Q: What is the target?

A: It is the tail terminator of an unclassified Dismasvirus, or possibly one domain of it. The site combines helical surface with long loops bearing aromatic, aliphatic and charged side chains.

Q: Here is the target: MTELTKEAVAAAIDQLVQERGPDYVYPTEEVGGCYYSFEDGTPACLVGAVVAKLDPEAFQKLVEIEAPFDDGNGGVFRYKAGTVGTVVAHPSPALVDGELVGGSRTGLVVEDRDLFLALRDAQSTQDQGHSWGKAREAFVQRLVA

And here is the starting design, a three-helix minibinder: MSLIKRILAKIIVKKSKKYPKFKEPFGGMINELMQMDPDDPNEVEDFIRRLSDLIKEAERRAKQ

Backbone model:
Amino acid sequence: MTELTKEAVAAAIDQLVQERGPDYVYPTEEVGGCYYSFEDGTPACLVGAVVAKLDPEAFQKLVEIEAPFDDGNGGVFRYKAGTVGTVVAHPSPALVDGELVGGSRTGLVVEDRDLFLALRDAQSTQDQGHSWGKAREAFVQRLVA
Amino acid sequence: MSLIKRILAKIIVKKSKKYPKFKEPFGGMINELMQMDPDDPNEVEDFIRRLSDLIKEAERRAKQ
Repeated sequence: MTELTKEAVAAAIDQLVQERGPDYVYPTEEVGGCYYSFEDGTPACLVGAVVAKLDPEAFQKLVEIEAPFDDGNGGVFRYKAGTVGTVVAHPSPALVDGELVGGSRTGLVVEDRDLFLALRDAQSTQDQGHSWGKAREAFVQRLVA
Repeated sequence: MSLIKRILAKIIVKKSKKYPKFKEPFGGMINELMQMDPDDPNEVEDFIRRLSDLIKEAERRAKQ
């Protein structure tokens, strides 16, 4: 299990915004949804790109999670998870009716709730069609609040 | 674990078993639930809305 830190994530976001420019907008309509990876396995949305920078092995697990699957009706479906919980988990397991549930699907954990919420705010801002510069502002705003 | 979290977790586990092709998104919702503050009504309402949207999507795909 690998813990993500506020400092590492903030630095990755800063670098990505510098590389793409603060006005870069993820092409949600052209791609058909928000995905952590493109179909060719390269980083797509902001959170996916952050993971790819910080932990390529975890990013590869996101690629596998997003892989297209047979929908049972003769079509192929590629589910976009849309939640930060697909990317990271709290390190402590949960019990539901005596069963351990949840847990990291990528090997990444975040114990700091403010960091979890900051990631969610950044993803939500991007998913609403705003630029990566605006997503960075949402991330930073959550951490100082 | 709070009562509301136990109720929501049971719903998610039940739906994940009913719609196994959606196990990854439902697993993600469990991880979101673990971070939710059960005493903040805005967080609870937002979580329930997002969970309802996922359930509706799973149901829609199962009808296709």

How should I read your answers?

A: Every structure and binding outcome is a prediction, with no measured affinity behind it. Residues numbered up to 64 in this discussion are the binder's; all higher numbers are the target's. Each mutant is built on the running best and compared with it.

Q: In helix 2, E32 hydrogen-bonds to the backbone of V84 and G85 and pairs with R120, while Q35 bonds to V110's backbone and lies against F116. Loop residue D37 grazes R113. Does E32Q+Q35R+D37Y make this a weaker binder?

A: Yes, much weaker by prediction, with no reliable pose. Removing negative charges and adding a positive one near R113 and R120 may be unfavourable.

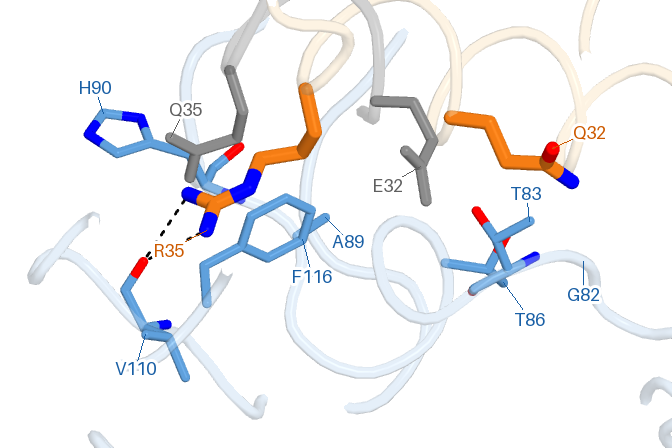
Q35R and E32Q near target T83, H90, V110 and F116, with old side chains gray, new ones orange and target residues blue. Dashes in these pictures mark polar contacts in a single prediction; some don't hold up in repeat predictions, and the text doesn't count them.

Q: I30 rests on V101 and G102, Q35 on F116, and helix 3's R61 on F77. True or false: I30Y+Q35N+R61I would boost affinity.

A: False; predicted affinity falls sharply, and no convincing placement emerges. Tyrosine may be too bulky at 30, or asparagine too short at 35.

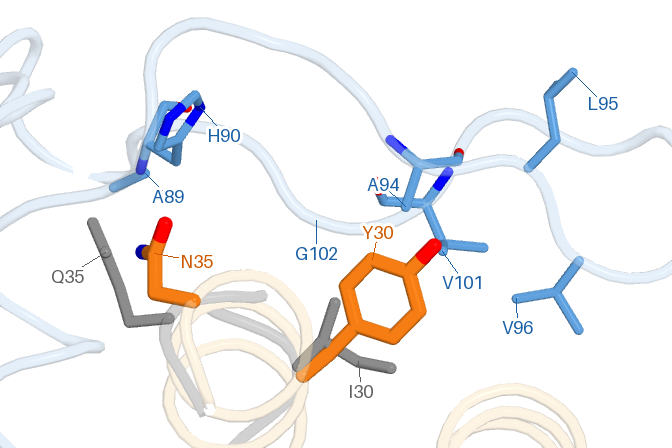
Q35N and I30Y, overlaid on the earlier pose, near target H90, V96, V101 and G102.

Q: S2 has no lasting contact, loop residue F22 lies against F77 and Y79, and helix 2's G27 skims R105. Does S2K+F22D+G27F make the association less stable?

A: Yes, the modelled association is less stable. F27 reaches G102, G103 and R105, but K2 and D22 hold nothing, and K21 leaves F69. The lost aromatic packing at 22 probably outweighs the gain.

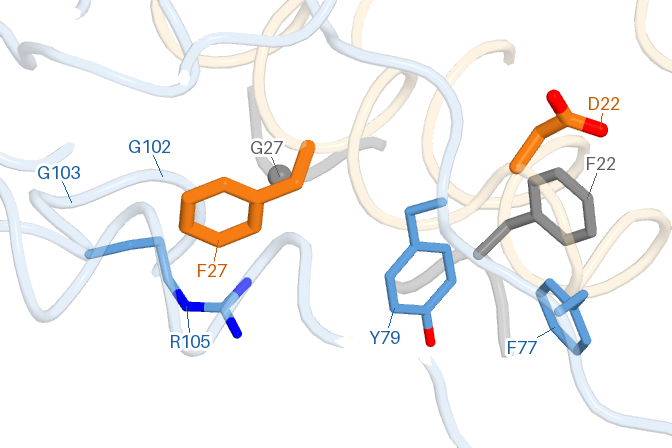
G27F and F22D with target F77, Y79, G102, G103 and R105.

Q: Consider G28M, where helix 2 just brushes T83, G85, T86 and R105. Does it raise, lower or preserve binding?

A: It lowers predicted binding and leaves the pose uncertain. Glycine probably lets the helix approach closely, where methionine would crowd it.

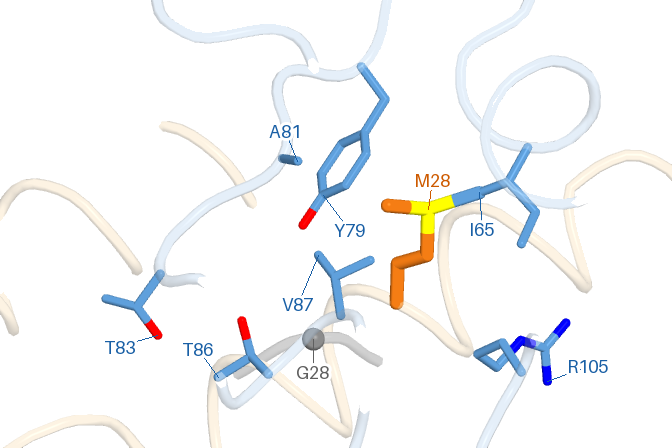
G28M beside target T83, T86 and R105.

Q: P25, early in helix 2, touches Y79. What's the verdict on P25Y?

A: Favourable: predicted binding improves, making this the running best. Y25 keeps Y79, adds packing on I65 and G82, and hydrogen-bonds to I65's backbone. F22 also reaches F69. The ring seems to fill space that proline left empty, with its hydroxyl as an anchor.

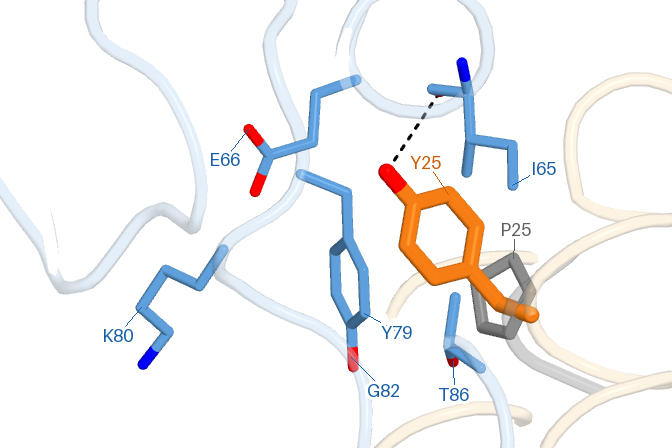
P25Y among target I65, Y79 and G82.

Q: K21 touches F69 and bonds to D70's backbone, G27 skims G102 and R105, and Q35 meets R113 and F116. After K21A+G27V+Q35F, does binding go down?

A: No, it is predicted to go up, and all three mutations carry forward. A21 touches F69 and D71, V27 settles on G102 and R105, and F35 nestles among H90, V110, R113 and F116. Added nonpolar packing plausibly helps, though no mutation can be credited separately.

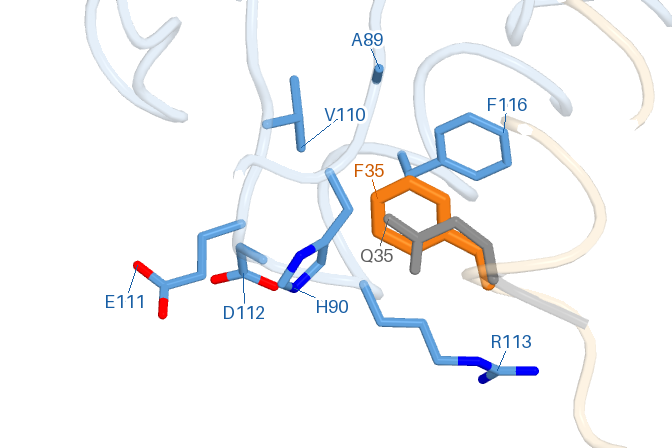
Q35F among target H90, V110, R113 and F116.

Q: E24 touches I65 and pairs with R105, E32 has its V84, G85 and R120 bonds, and F35 sits between H90 and F116. Does E24V+E32I+F35Y weaken the binder?

A: Yes, it is predicted to be weaker. Y35 gains hydrogen bonds to the backbone of A89, H90 and V110, but V24 hardly reaches the target and I32 only packs. Losing the glutamates' polar bonds likely costs more than tyrosine returns.

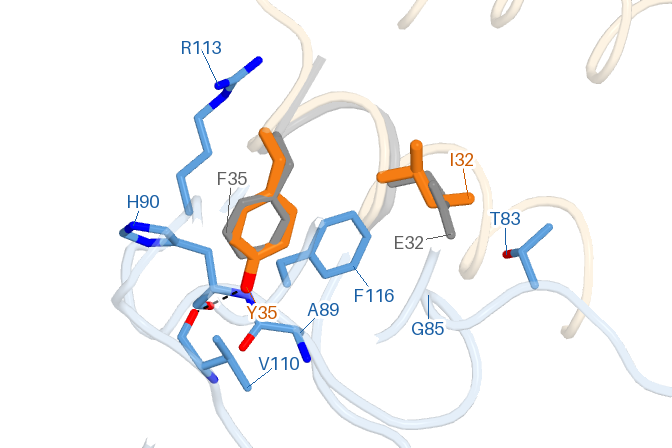
F35Y and E32I near target T83, G85, H90, V110 and F116.

Q: F22 now contacts F69, F77 and Y79. True or false: F22D alone would boost affinity.

A: False; computed affinity drops. D22 merely grazes Y79, A21 loses F69, and Y25 loses its bond to I65, despite new backbone bonds nearby. A small charged group apparently cannot replace a ring in this aromatic cluster.

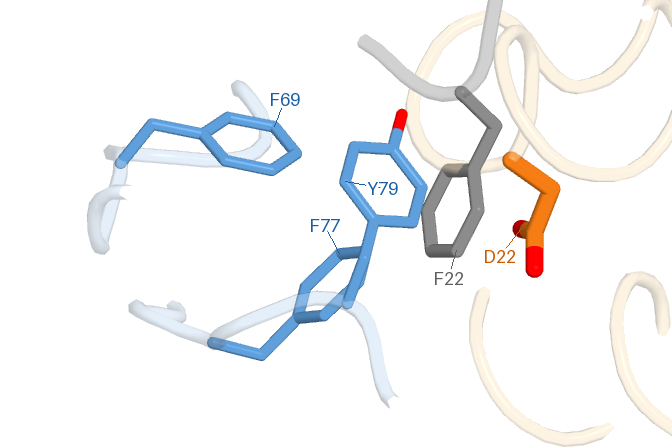
F22D facing target F69, F77 and Y79.

Q: Helix 1's K10 touches V96 and pairs with D97, A21 meets F69 and D71, and helix 3's E43 pairs with R113. Does K10G+A21L+E43G destabilise the association?

A: No, predicted stability is about the same, and the running best stays. Both salt bridges vanish, while L21 adds F77 and a backbone bond to Y79. Either the bridges contribute little or the new contacts compensate.

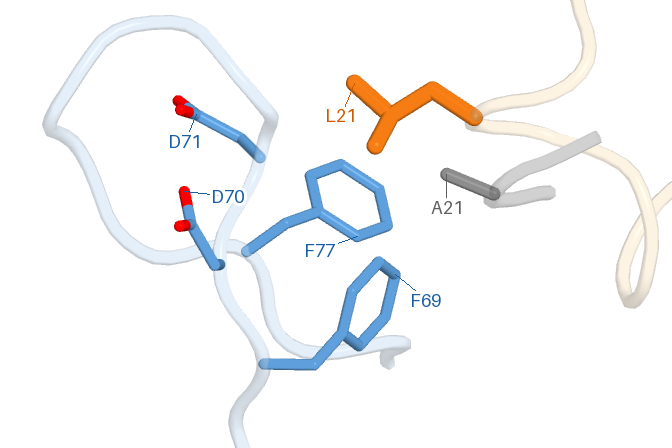
A21L beside target F69, D71 and F77.

Q: A9 grazes V96, helix 3's R50 sits near the like-charged R120, and terminal Q64 bonds through its backbone to N73. Does A9E+R50K+Q64P raise, lower or preserve binding?

A: It preserves predicted binding and is not adopted. E9 packs on V96, K50 and P64 make only glancing contact, and E32 loses its R120 salt bridge. Small gains and losses may cancel.

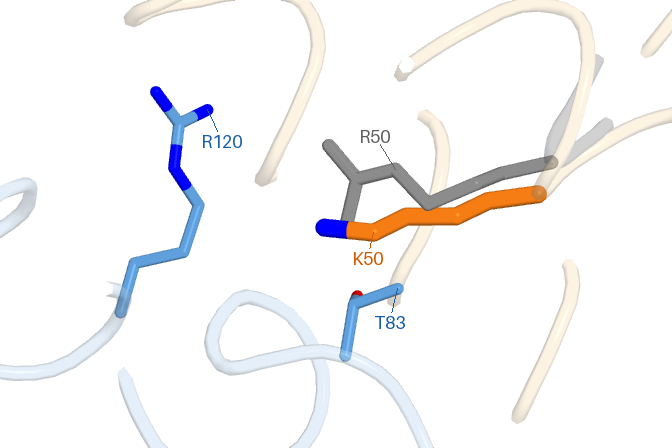
R50K near target T83 and R120.

Q: M1 skims L95, Y25 packs on F69 and Y79 and bonds to I65, and E32 grips V84, G85 and R120. What's the verdict on M1G+Y25N+E32H?

A: Unfavourable, with weaker predicted binding. G1 has no steady partner, N25 bonds to G82's backbone without the ring's packing, and H32 bonds to T83 but gives up V84, G85 and R120. These substitute bonds seem a poor exchange.

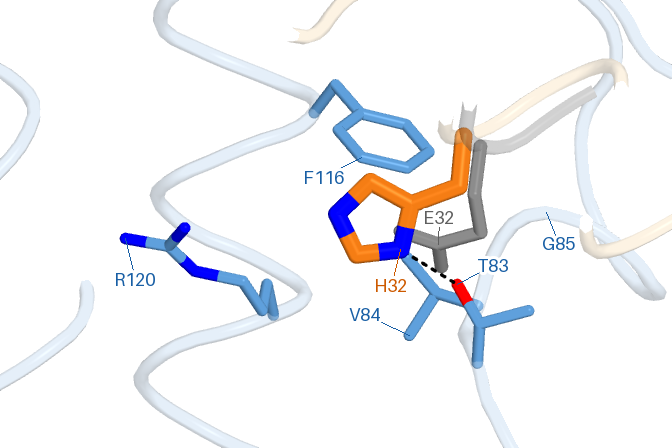
E32H near target T83, V84, G85, F116 and R120.

Q: Helix 1's V13 touches V101, V27 rests on G102 and R105, and E32 again has those bonds. Does binding go down after V13M+V27Y+E32I?

A: Yes, steeply in the prediction. M13 keeps V101, Y27 keeps only R105, and I32 packs without hydrogen bonding. Isoleucine cannot satisfy the target's backbone, and tyrosine may fit badly at 27.

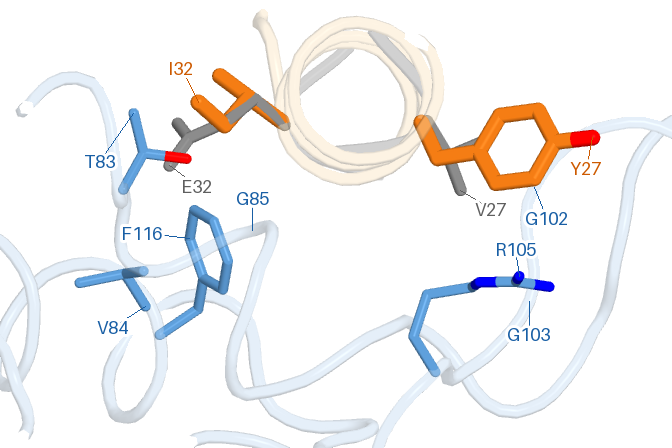
E32I and V27Y with target V84, G85, G102 and R105.

Q: Helix 1's R6 has no steady partner, M34 late in helix 2 touches A94, and R50 lies near R120. Does R6K+M34P+R50H give a weaker binder?

A: No, a stronger one by prediction, and it becomes the running best. K6 stays free, P34 meets H90, and H50 rests on T83. Relieving repulsion with R120 may help, although the mutations are not separated. The gain comes despite E32 losing its R120 salt bridge.

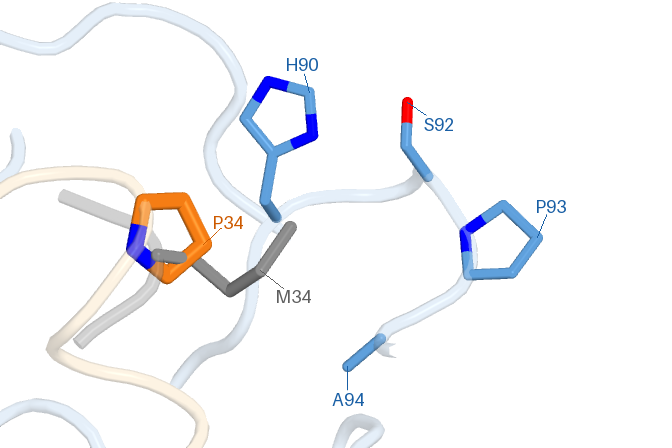
M34P near target H90 and A94.

Q: A9 now packs on V96, I30 on V101 and G102, and F35 on H90, R113 and F116. True or false: A9G+I30E+F35W would boost affinity.

A: False; predicted affinity plunges, with no dependable pose. Glutamate puts charge against a nonpolar patch, tryptophan may be oversized, and glycine may loosen helix 1.

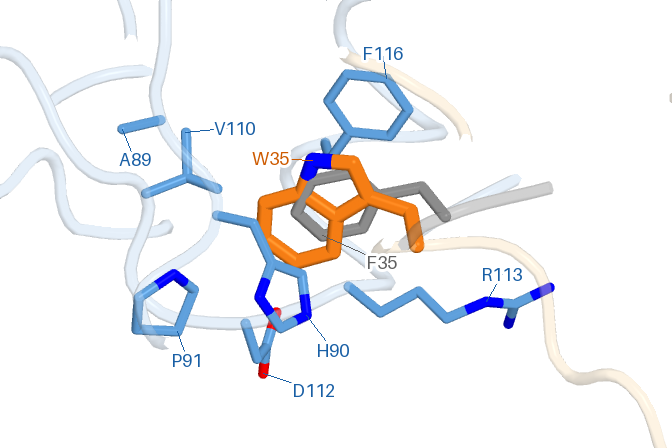
F35W near target H90, V110, R113 and F116.

Q: Y25 hydrogen-bonds to the target backbone at I65, N31 at G85 and G103, and E32 at V84 and G85. Does Y25H+N31T+E32N make the association less stable?

A: Yes, far less stable as modelled, and the binder has no clear placement. The replacements are still polar, but probably lack the reach or geometry for those bonds.

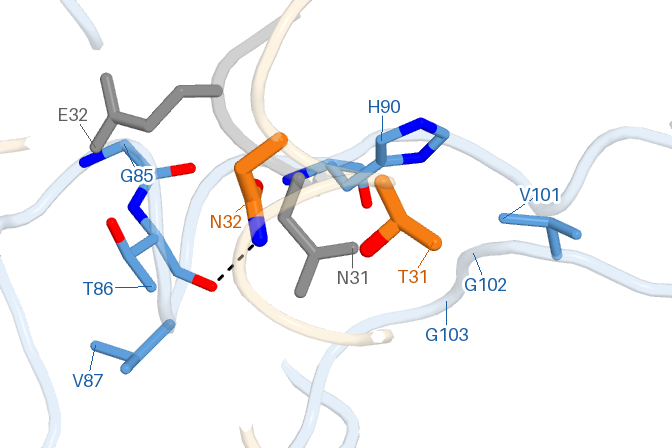
E32N and N31T near target G85, T86, G102 and G103.

Q: F22 sits in the aromatic cluster, G28 brushes T83, G85 and T86, and D37 grazes R113. Does F22E+G28E+D37L raise, lower or preserve binding?

A: It lowers predicted binding greatly. E28 bonds to T83 and packs on G85 and T86, and L37 meets R113, but E22 loses the cluster. That echoes F22D, and bulk at 28 may add strain.

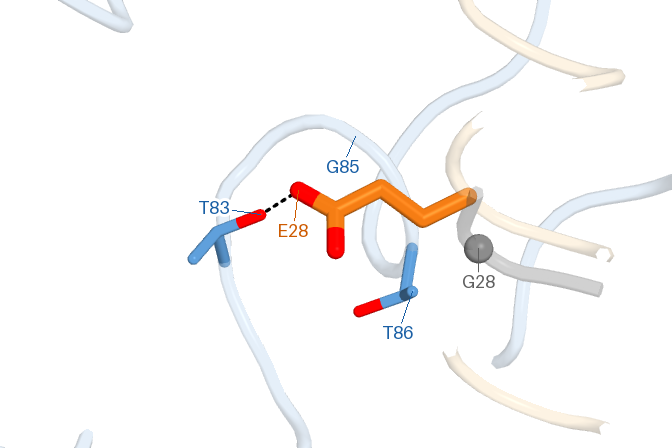
G28E beside target T83, G85 and T86.

Q: K10 forms a salt bridge with D97. What's the verdict on K10F?

A: Neutral. Predicted binding is essentially unchanged, so lysine stays. F10 only brushes V96, suggesting that the bridge matters little.

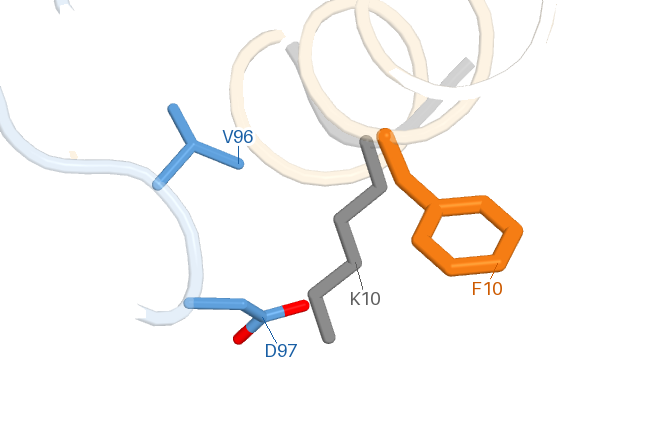
K10F near target V96 and D97.

Q: F22 packs on F69, F77 and Y79, Y25 on I65, Y79 and G82, and F35 on H90, R113 and F116. After F22Q+Y25P+F35Y, does binding go down?

A: Yes, predicted binding falls a long way, without a trustworthy pose. Removing both rings around Y79 is the likely cause, since single mutations favour each; F35Y's share is unclear.

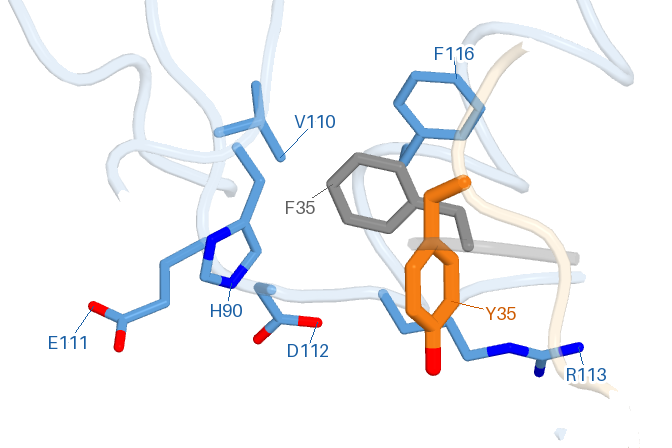
F35Y, overlaid on the earlier pose, near target H90, V110, R113 and F116.

Q: K10 pairs with D97, E24 pairs with R105 and touches I65, and F35 lies against H90 and F116. Does K10R+E24R+F35V weaken the binder?

A: Yes, it is predicted to be much weaker, with no settled pose. R24 would face R105 with like charge, and valine probably underfills the space at 35.

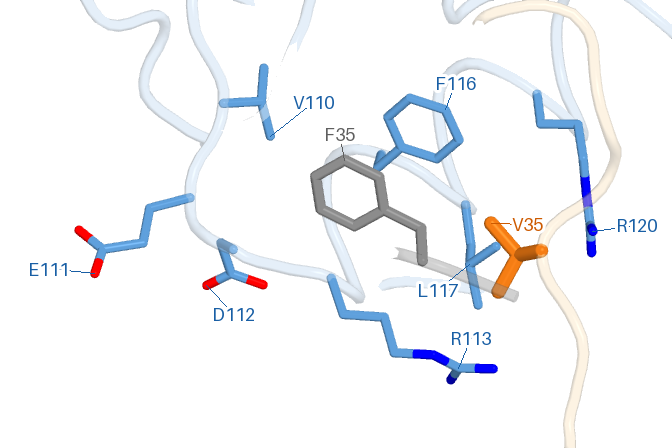
F35V, overlaid on the earlier pose, near target V110, R113 and F116.

Q: Which design is best overall?

A: The one carrying R6K+K21A+P25Y+G27V+M34P+Q35F+R50H. Its modelled interface is confident, and it is predicted to bind far better than the start.

Its sequence is: MSLIKKILAKIIVKKSKKYPAFKEYFVGMINELPFMDPDDPNEVEDFIRHLSDLIKEAERRAKQ

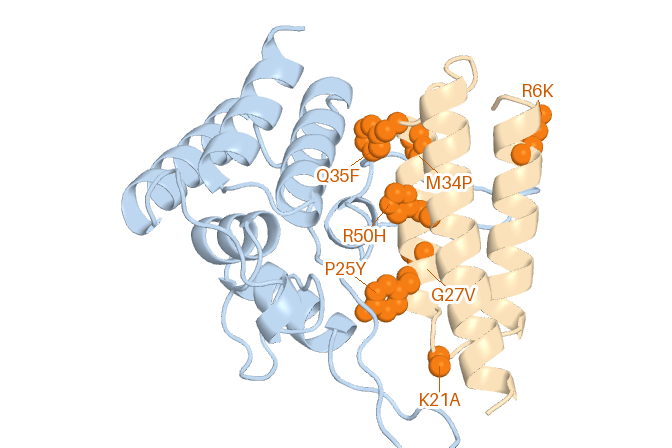
The final complex, target pale blue and binder pale orange, with side chains changed from the start as orange spheres.

Q: What does this target want from a binder?

A: The predictions favour an interface built on helix 2 and the loop before it. Single mutations support phenylalanine at 22 against F69, F77 and Y79, tyrosine at 25 reaching I65, and glycine at 28 where the helix approaches closely.

Combined mutations give less direct support for phenylalanine at 35 between H90 and F116, and for branched nonpolar residues at 27 and 30 along the G102 loop. They also favour keeping N31 and E32 for their bonds to the target backbone, and E24 opposite R105. The salt bridges to D97 and R120 look dispensable.

The predictions argue against acidic residues at 22, bulk at 28 and, more tentatively, charge at 30, replacing E32, or placing positive charge near the target's arginines.